The surface this nanobody covers is a patch of beta strands carrying aromatic and hydrophobic side chains, bordered by an acidic stretch of helix and by loops rich in glycine and proline. It belongs to an alpha/beta hydrolase from Actinomycetes, and the sequence here may be just one domain of that protein. All structures and binding effects below are computed, with none measured in a laboratory.

Target: MSWDVYIMRVPQDVEEVEDIPGGWEPPSLGMVGEVREVLVEQLPGIVFDNDGRGEYDGPGFRIGIPLPGNDSEEVEMVALFVHGGGDAAGAALAVTEALGARAIETGNGGWLTAETAAEAFNAWQTYRDRVVRGDEVTDTTEST

Starting nanobody: EVQLVESGGGLVQAGGSLRLSCVASGITKRTVLMAWYRQPPGNERDWVATILQTTTLYADSVKGRFTVSRDNAKNTLYLQMNSLEPEDTATYYCWDFNNQIWGQGTLVTVSS

Folding the sequences together gives this model.
């Protein structure tokens, strides 16, 4: 199970995620090639597969990043699928800021900010560790 | 309270198609970002697709075969699944980021 971060250019005056207006479309973050350059800069050593998907191995964490393979395609939203621990929240923040954007994270369903990111990620890690130790280990085999 | 109910799952032969629906009721916070996840038997819940209005993202394993869409007038999220493979067998869940709620899931079984 991953900690998921969705990056898009939402105006700073949108206070809560639910305040995003219905019908609002995120503006472009740039072309795929431009987004990839930001990712290479912020996540040194990131690799991309033939489909355009990025994979980054950080200290204690891994990030998967789906992207189109076509460099000329416009990108309105970038998703980070984070596994592990370490300072993954810091990496997610750095990418978000470098794209000139804001991010929504699955732990709390709110904005990813410098003030909340470590707490949100720690809360998600704690939930994941409980699930792996308890629920996911027992889900697969104990029905009779 | 807010409730998400998935439907449209079932047994289908490889190469077949299914359309899943996720109907939201009791909405107190407007739905903005919604997603489909799936949990194969004995495995973790994996991301499938995400939608905000008309902007979509897909997992590589389903890209080109699955289409996520929404009908805001009906508070319904859809997943059109084509060219189904046995590896697509899972319980499919919808997720509402704003209301922080999962649906109960709908089982899709793809037989070879």
């Amino acid at each position: 199970m991953s900690w998921d971060v969705y990056i898009m250019r939402v105006p700073q005056d949108v206070e809560e995620v639910e305040d995003i207006p219905g019908g609002w479309e995120p503006p472009s973050l740039g072309m795929v090639g431009e987004v990839r350059e930001v990712l290479v800069e912020q996540l040194p050593g990131i690799v991309f597969d033939n489909d355009g998907r990025g994979e980054y191995d950080g200290p204690g964490f891994r990030i998967g990043i789906p992207l189109p393979g076509n460099d000329s395609e416009e990108v309105e939203m970038v998703a980070l699928f984070v596994h592990g621990g370490g300072d993954a929240a810091g990496a997610a923040l750095a990418v978000t800021e470098a794209l000139g954007a804001r991010a929504i994270e699955t732990g709390n369903g709110g904005w990813l900010t410098a003030e909340t990111a470590a707490e949100a990620f720690n809360a998600w890690q704690t939930y994941r560790d409980r699930v792996v130790r308890g629920d996911e280990v027992t889900d697969t085999t104990e029905s009779t | 309270e807010v409730q998400l109910v998935e439907s449209g799952g079932g047994l289908v032969q490889a190469g077949g198609s299914l359309r899943l629906s996720c109907v939201a009721s009791g909405i107190t916070k407007r739905t903005v970002l919604m997603a489909w996840y799936r949990q194969p038997p004995g495995n973790e819940r994996d991301w499938v697709a995400t939608i905000l209005q008309t902007t979509t993202l897909y997992a590589d394993s389903v890209k080109g075969r699955f289409t996520v869409s929404r009908d805001n007038a009906k508070n319904t999220l859809y997943l059109q699944m084509n060219s189904l493979e046995p590896e697509d067998t899972a319980t499919y869940y919808c997720w509402d980021f704003n209301n922080q709620i999962w649906g109960q899931g709908t089982l899709v079984t793809v037989s070879s």

Residues are numbered sequentially along each chain, without an antibody numbering scheme. Every mutation is in the binder, and each design is compared with the running best, initially the starting nanobody.

## Design 1: a ring in CDR1

What does V32Y do to binding?

Prediction: A loss. Valine rests against target I20, and tyrosine extends to M8, G22 and I104 as well. But binder L33 loses target I104, while binder L57 and F97 lose target Y6. The ring may win its contacts at its neighbours' expense.

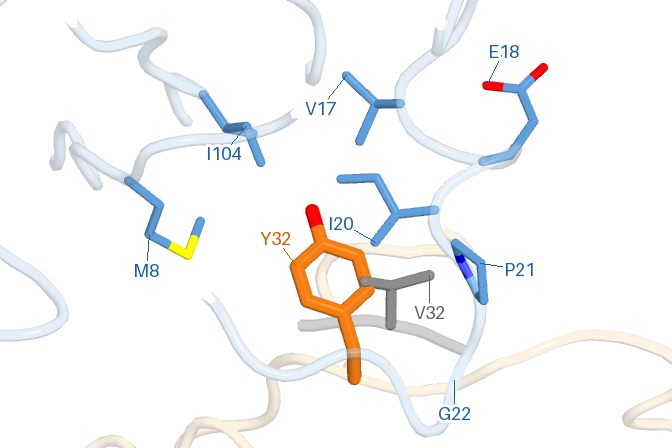
V32Y near target M8, I20, G22 and I104, with the old side chain gray, the new one orange and target residues blue. The close-ups each come from a single predicted structure, whose polar contacts are dashed; only those that persist from model to model count as bonds in the text.

## Design 2: across two loops

How does V32Y fare alongside L33V, T54Y and Y58M?

Prediction: The effect is negative. Binder Y32 trades target I20 for W24, and the shorter V33 loses target I104 and only grazes Y6. Binder Y54 hydrogen-bonds to target E25 through its own backbone, while position 58 stays out of steady contact. Thinner packing on the strands is a plausible cause.

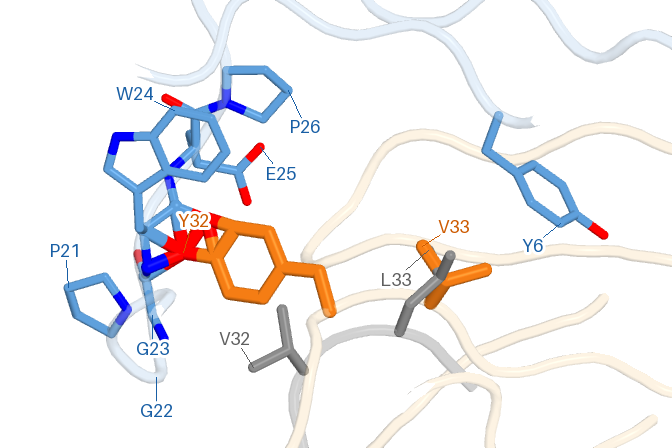
V32Y and L33V with target Y6 and the P21 to P26 loop.

## Design 3: threonine at 33

What happens with L33T alone?

Prediction: A large loss. Leucine lies against both Y6 and I104 on the target's strands, whereas threonine hardly reaches I104 and leaves Y6. A short, polar side chain seems a poor match for this hydrophobic spot.

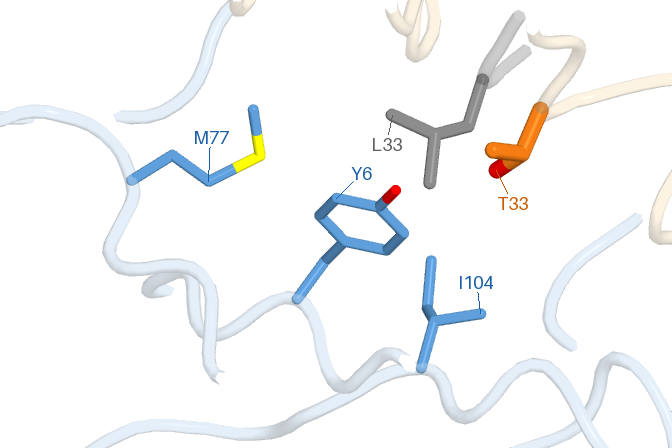
L33T beside target Y6, M77 and I104.

## Design 4: tyrosine at 100

How does Q100Y change CDR3's fit?

Prediction: The nanobody is far less likely to bind, by the model. Glutamine sits against the target's N108 and G109 loop. With tyrosine, the complex cannot be placed reliably, so there are no new contacts to explain the result.

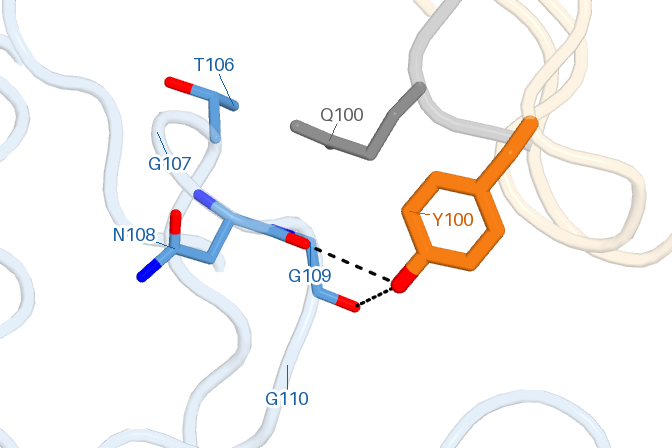
Q100Y at the target loop from T106 to G110.

## Design 5: basic side chains

What comes of combining K29R, Q53H, T54K and L57H?

Prediction: The set is expected to reduce affinity sharply. The binder shifts, and its H53 hydrogen-bonds to the backbone of target I20. However, position 29 loses target E18, position 54 loses its hydrogen bond to target E25, and position 57 exchanges target Y6 and M77 for P26. Despite the nearby acids, neither R29 nor K54 finds a steady partner.

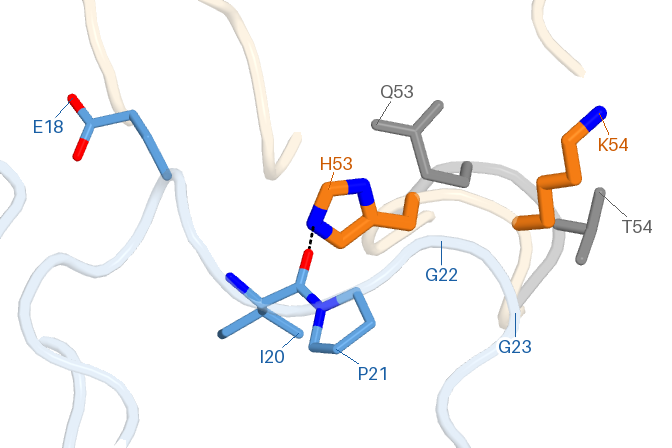
Q53H and T54K near target E18 and I20 to G23, with the old binder laid onto the new pose.

## Design 6: all three CDRs

What is the effect of L33Y, T54N, L57T and F97I together?

Prediction: Strongly negative. Binder L33, L57 and F97 all contact target Y6 beforehand, and T54 hydrogen-bonds to target E25. No dependable binding arrangement emerges afterwards. Replacing so much around Y6 may be the problem, but no single mutation can be blamed.

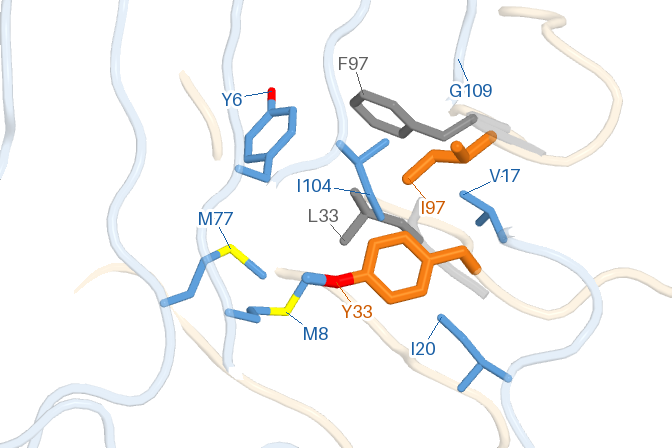
L33Y and F97I among target Y6, M8, I20 and I104.

## Design 7: an aromatic set

How do L33Y, L57Y, Y58W and F97Y fare?

Prediction: The loss is large, and the binder's position is uncertain. The side chains at 33, 57 and 97, which contact target Y6 in the running best, all grow, as does the one at 58, which has no steady contact. Crowding is possible, though no reliable structure confirms it.

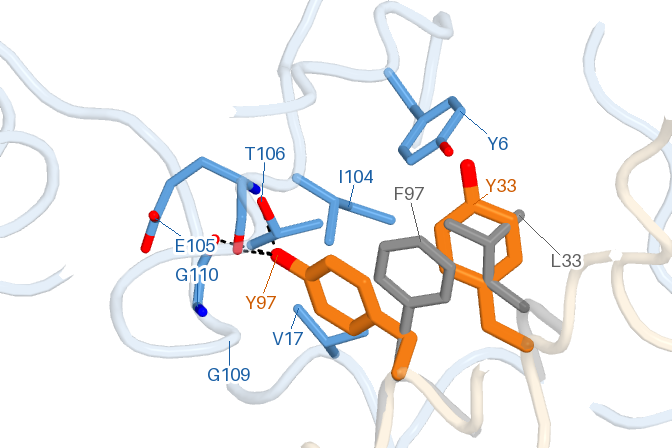
F97Y and L33Y around target Y6, I104 and T106.

## Design 8: mostly CDR2

What follows from L52V, Q53N, T55V and N98T?

Prediction: A gain, and all four mutations carry forward in the new running best. The binder shifts, and its V52 keeps target M8 while trading W24 for Y6 and M77. Binder V55 retains target P26 and M77, now without a hydroxyl, and T98 has no steady contact.

Where glutamine lay against target G23, binder N53 hydrogen-bonds to the backbone of P21 and W24. Binder T54 also switches from target E25 to the W24 backbone. Short polar groups may suit this loop's exposed backbone, though the credit belongs to the whole set.

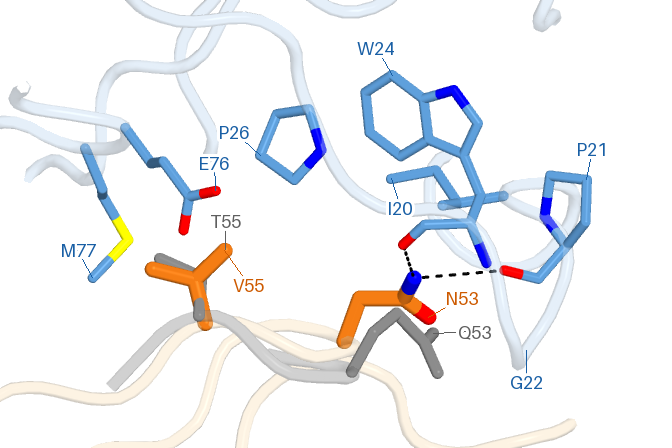
Q53N and T55V near target P21, W24, P26 and M77, with the old binder laid onto the new pose.

## Design 9: serines and aliphatics

Where do R30S, V32I, T54S and T98L leave the design?

Prediction: They are expected to reduce affinity. Binder S30 touches target E18 but lacks arginine's hydrogen bond to the I20 backbone, and I32 moves from target V17 and E18 to I20. Binder S54 keeps its bond to target W24 but loses G23. A new contact from binder L98 to target G109 apparently does not compensate.

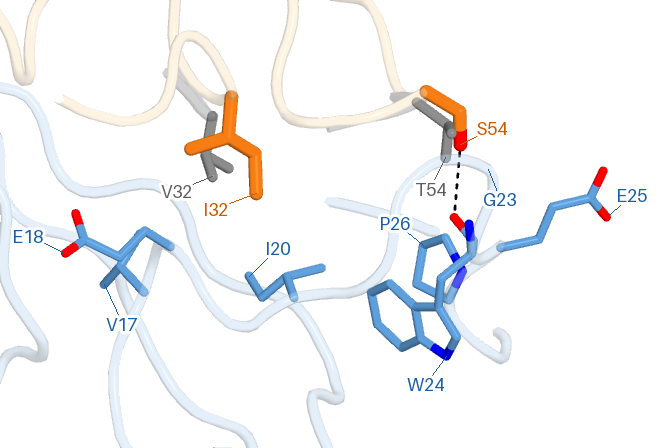
T54S and V32I with target V17, E18, I20, G23 and W24.

## Design 10: an amide at 97

What does F97N do in CDR3?

Prediction: The effect is positive, so F97N joins the running best. Phenylalanine only leans on target T106. Asparagine keeps that contact and adds a hydrogen bond to the backbone of E105, suggesting that this spot favors a small polar partner. The binder also shifts, regaining the contact between its V32 and target I20, which may contribute.

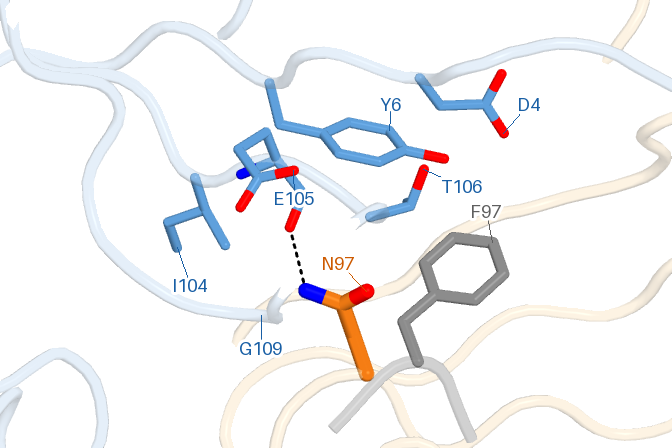
F97N beside target I104, E105 and T106.

## Design 11: tyrosines and isoleucines

How does the model judge K29Y, R30Y, L33I and V52I?

Prediction: Binding becomes much less likely. Neither tyrosine holds a steady contact, so binder R30's hydrogen bonds to the backbone of target E18 and I20 go unreplaced. Binder I33 keeps target I104 but loses Y6, and binder N97 swaps its bond to target E105 for one to G109. These changes probably outweigh binder I52 adding target Y6 and M77.

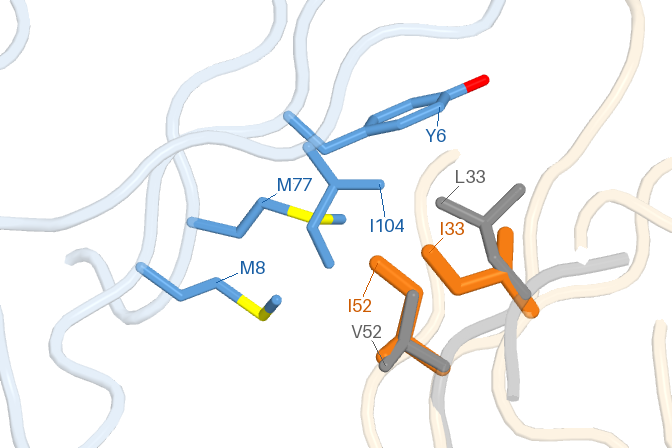
V52I and L33I over target Y6, M8, M77 and I104.

## Design 12: a charge at 98

What difference does T98R make?

Prediction: It is expected to enhance affinity, and it enters the running best. Threonine just brushes target E18, while the longer arginine lies against it. Its positive charge plausibly suits this acidic helix, although it forms no salt bridge itself. Nearby, binder K29 gains a salt bridge with target D19, and the backbone of binder V32 hydrogen-bonds to target E18, so part of the benefit may be indirect.

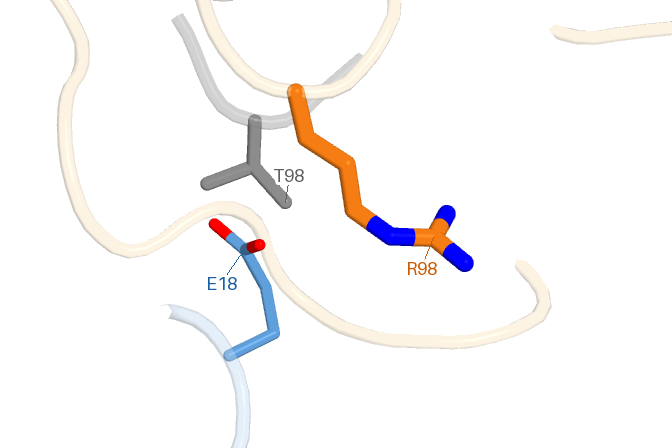
T98R next to target E18.

## Design 13: tryptophan at 52

What happens when CDR2 takes V52W?

Prediction: A loss. Tryptophan keeps valine's contacts with target Y6, M8 and M77 and spreads to V10, I20, I104 and W111. Meanwhile, binder K29 loses its salt bridge, and binder V32 loses both target I20 and its hydrogen bond to E18. The bulky ring may displace CDR1 from the helix.

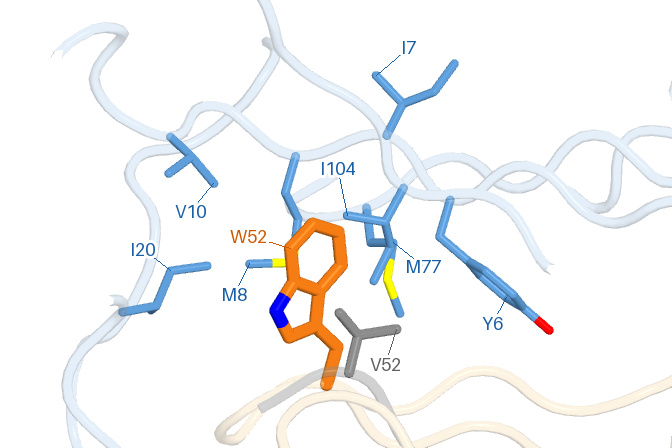
V52W among target Y6, M8, V10, I20, M77 and I104.

## Design 14: proline at 33

How does L33P affect the interface?

Prediction: The effect is strongly negative. Proline keeps target Y6 but gives up I104. The binder shifts, losing its K29 salt bridge and the contacts of its V32 with target E18. As with threonine, the side chain no longer spans Y6 and I104, and proline's rigid backbone may add strain.

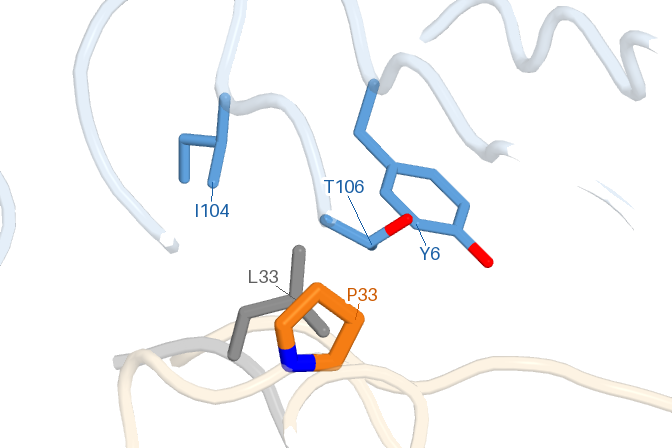
L33P near target Y6, I104 and T106.

## Design 15: tyrosine at 97

What is the outcome of N97Y?

Prediction: The design is less likely to bind, by the model. Tyrosine rests on target T106 and G109 but drops asparagine's hydrogen bond to the E105 backbone. The links from binder K29 to target D19 and from binder V32 to target E18 also disappear. Together with F97N, this suggests that an amide fits better here than a ring.

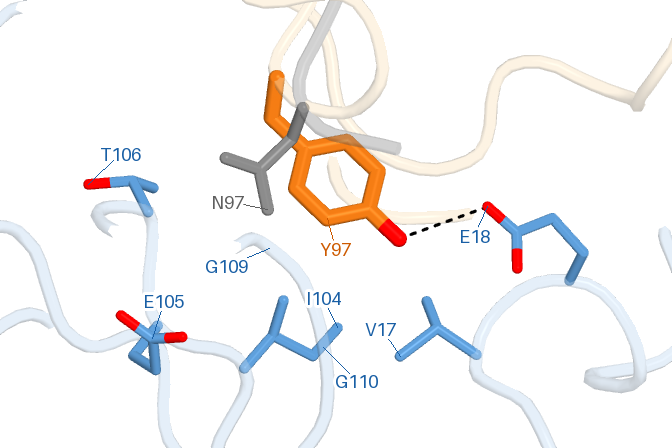
N97Y beside target E105, T106 and G109.

## Design 16: lysine at 32

What does V32K bring to CDR1?

Prediction: Essentially no change, so the running best keeps valine. Lysine preserves the packing on target V17, E18 and I20 and the hydrogen bond to E18. It also bonds to the I20 backbone, but binder R30 loses its own bond there. One interaction seems simply to replace the other.

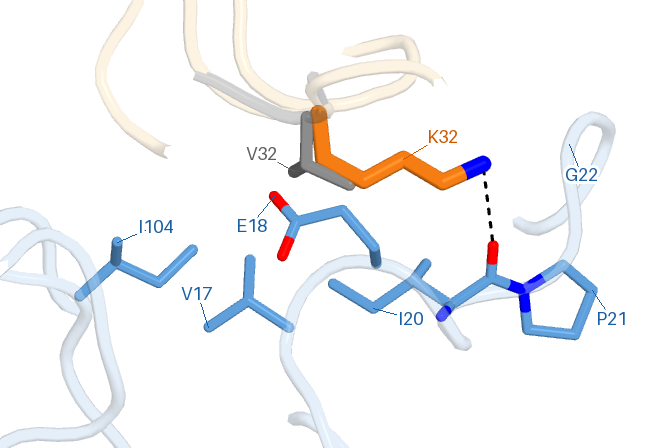
V32K with target V17, E18 and I20.

## Design 17: glutamine at 95

What results from W95Q at the base of CDR3?

Prediction: A loss. Tryptophan makes only faint contact with target T106, and glutamine likewise with D4. Yet the binder shifts, and its K29 salt bridge and V32 hydrogen bond vanish. Direct contacts explain little here, but the tryptophan may support the nanobody's own shape.

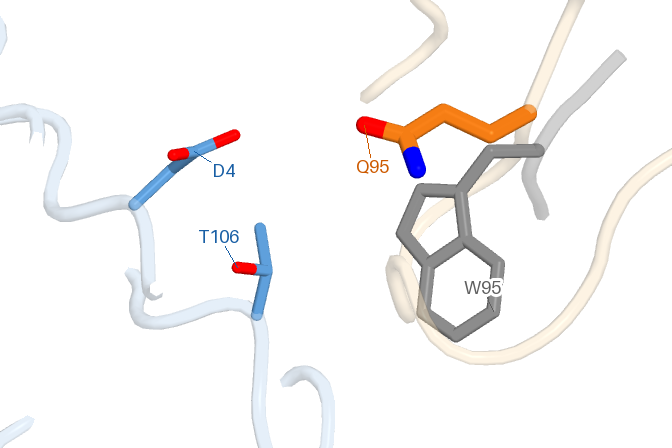
W95Q near target D4 and T106.

## What this target wants

The best design overall comes from design 12 and carries L52V, Q53N, T55V, F97N and N98R, the last by way of threonine. It shows a large predicted gain over the start, with a confidently modelled interface.

Final nanobody: EVQLVESGGGLVQAGGSLRLSCVASGITKRTVLMAWYRQPPGNERDWVATIVNTVTLYADSVKGRFTVSRDNAKNTLYLQMNSLEPEDTATYYCWDNRNQIWGQGTLVTVSS

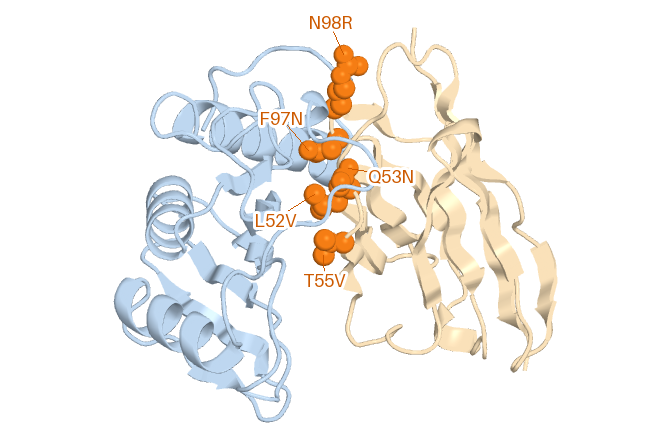
The final complex, with the target pale blue, the binder pale orange and side chains that differ from the start as orange spheres.

On the target's strands, the predictions favor modest hydrophobic side chains: binder L33 across target Y6 and I104, and binder V52 against target Y6, M8 and M77. Binder V55 covers target P26 and M77, and binder W47 and L57 meet target F81. Binder T50 and Y37 add hydrogen bonds to target Y6 and D4, respectively.

Along exposed target backbone, they favor compact polar groups: binder N53 and T54 at the P21 to W24 loop, N97 at E105, and Q100 at T106. Near the target's acidic helix, they favor binder K29, R30 and R98, with valine or lysine at 32. The evidence for positions 29, 30 and 53 to 55 comes only from combined mutations.

The predictions argue against replacing binder L33, whose every substitution appears in a losing design, against exchanging W95 for glutamine, and against rings at 32, 52, 97 or 100. Extra packing at one position tends not to pay when the binder loses its hold on the helix or strands elsewhere.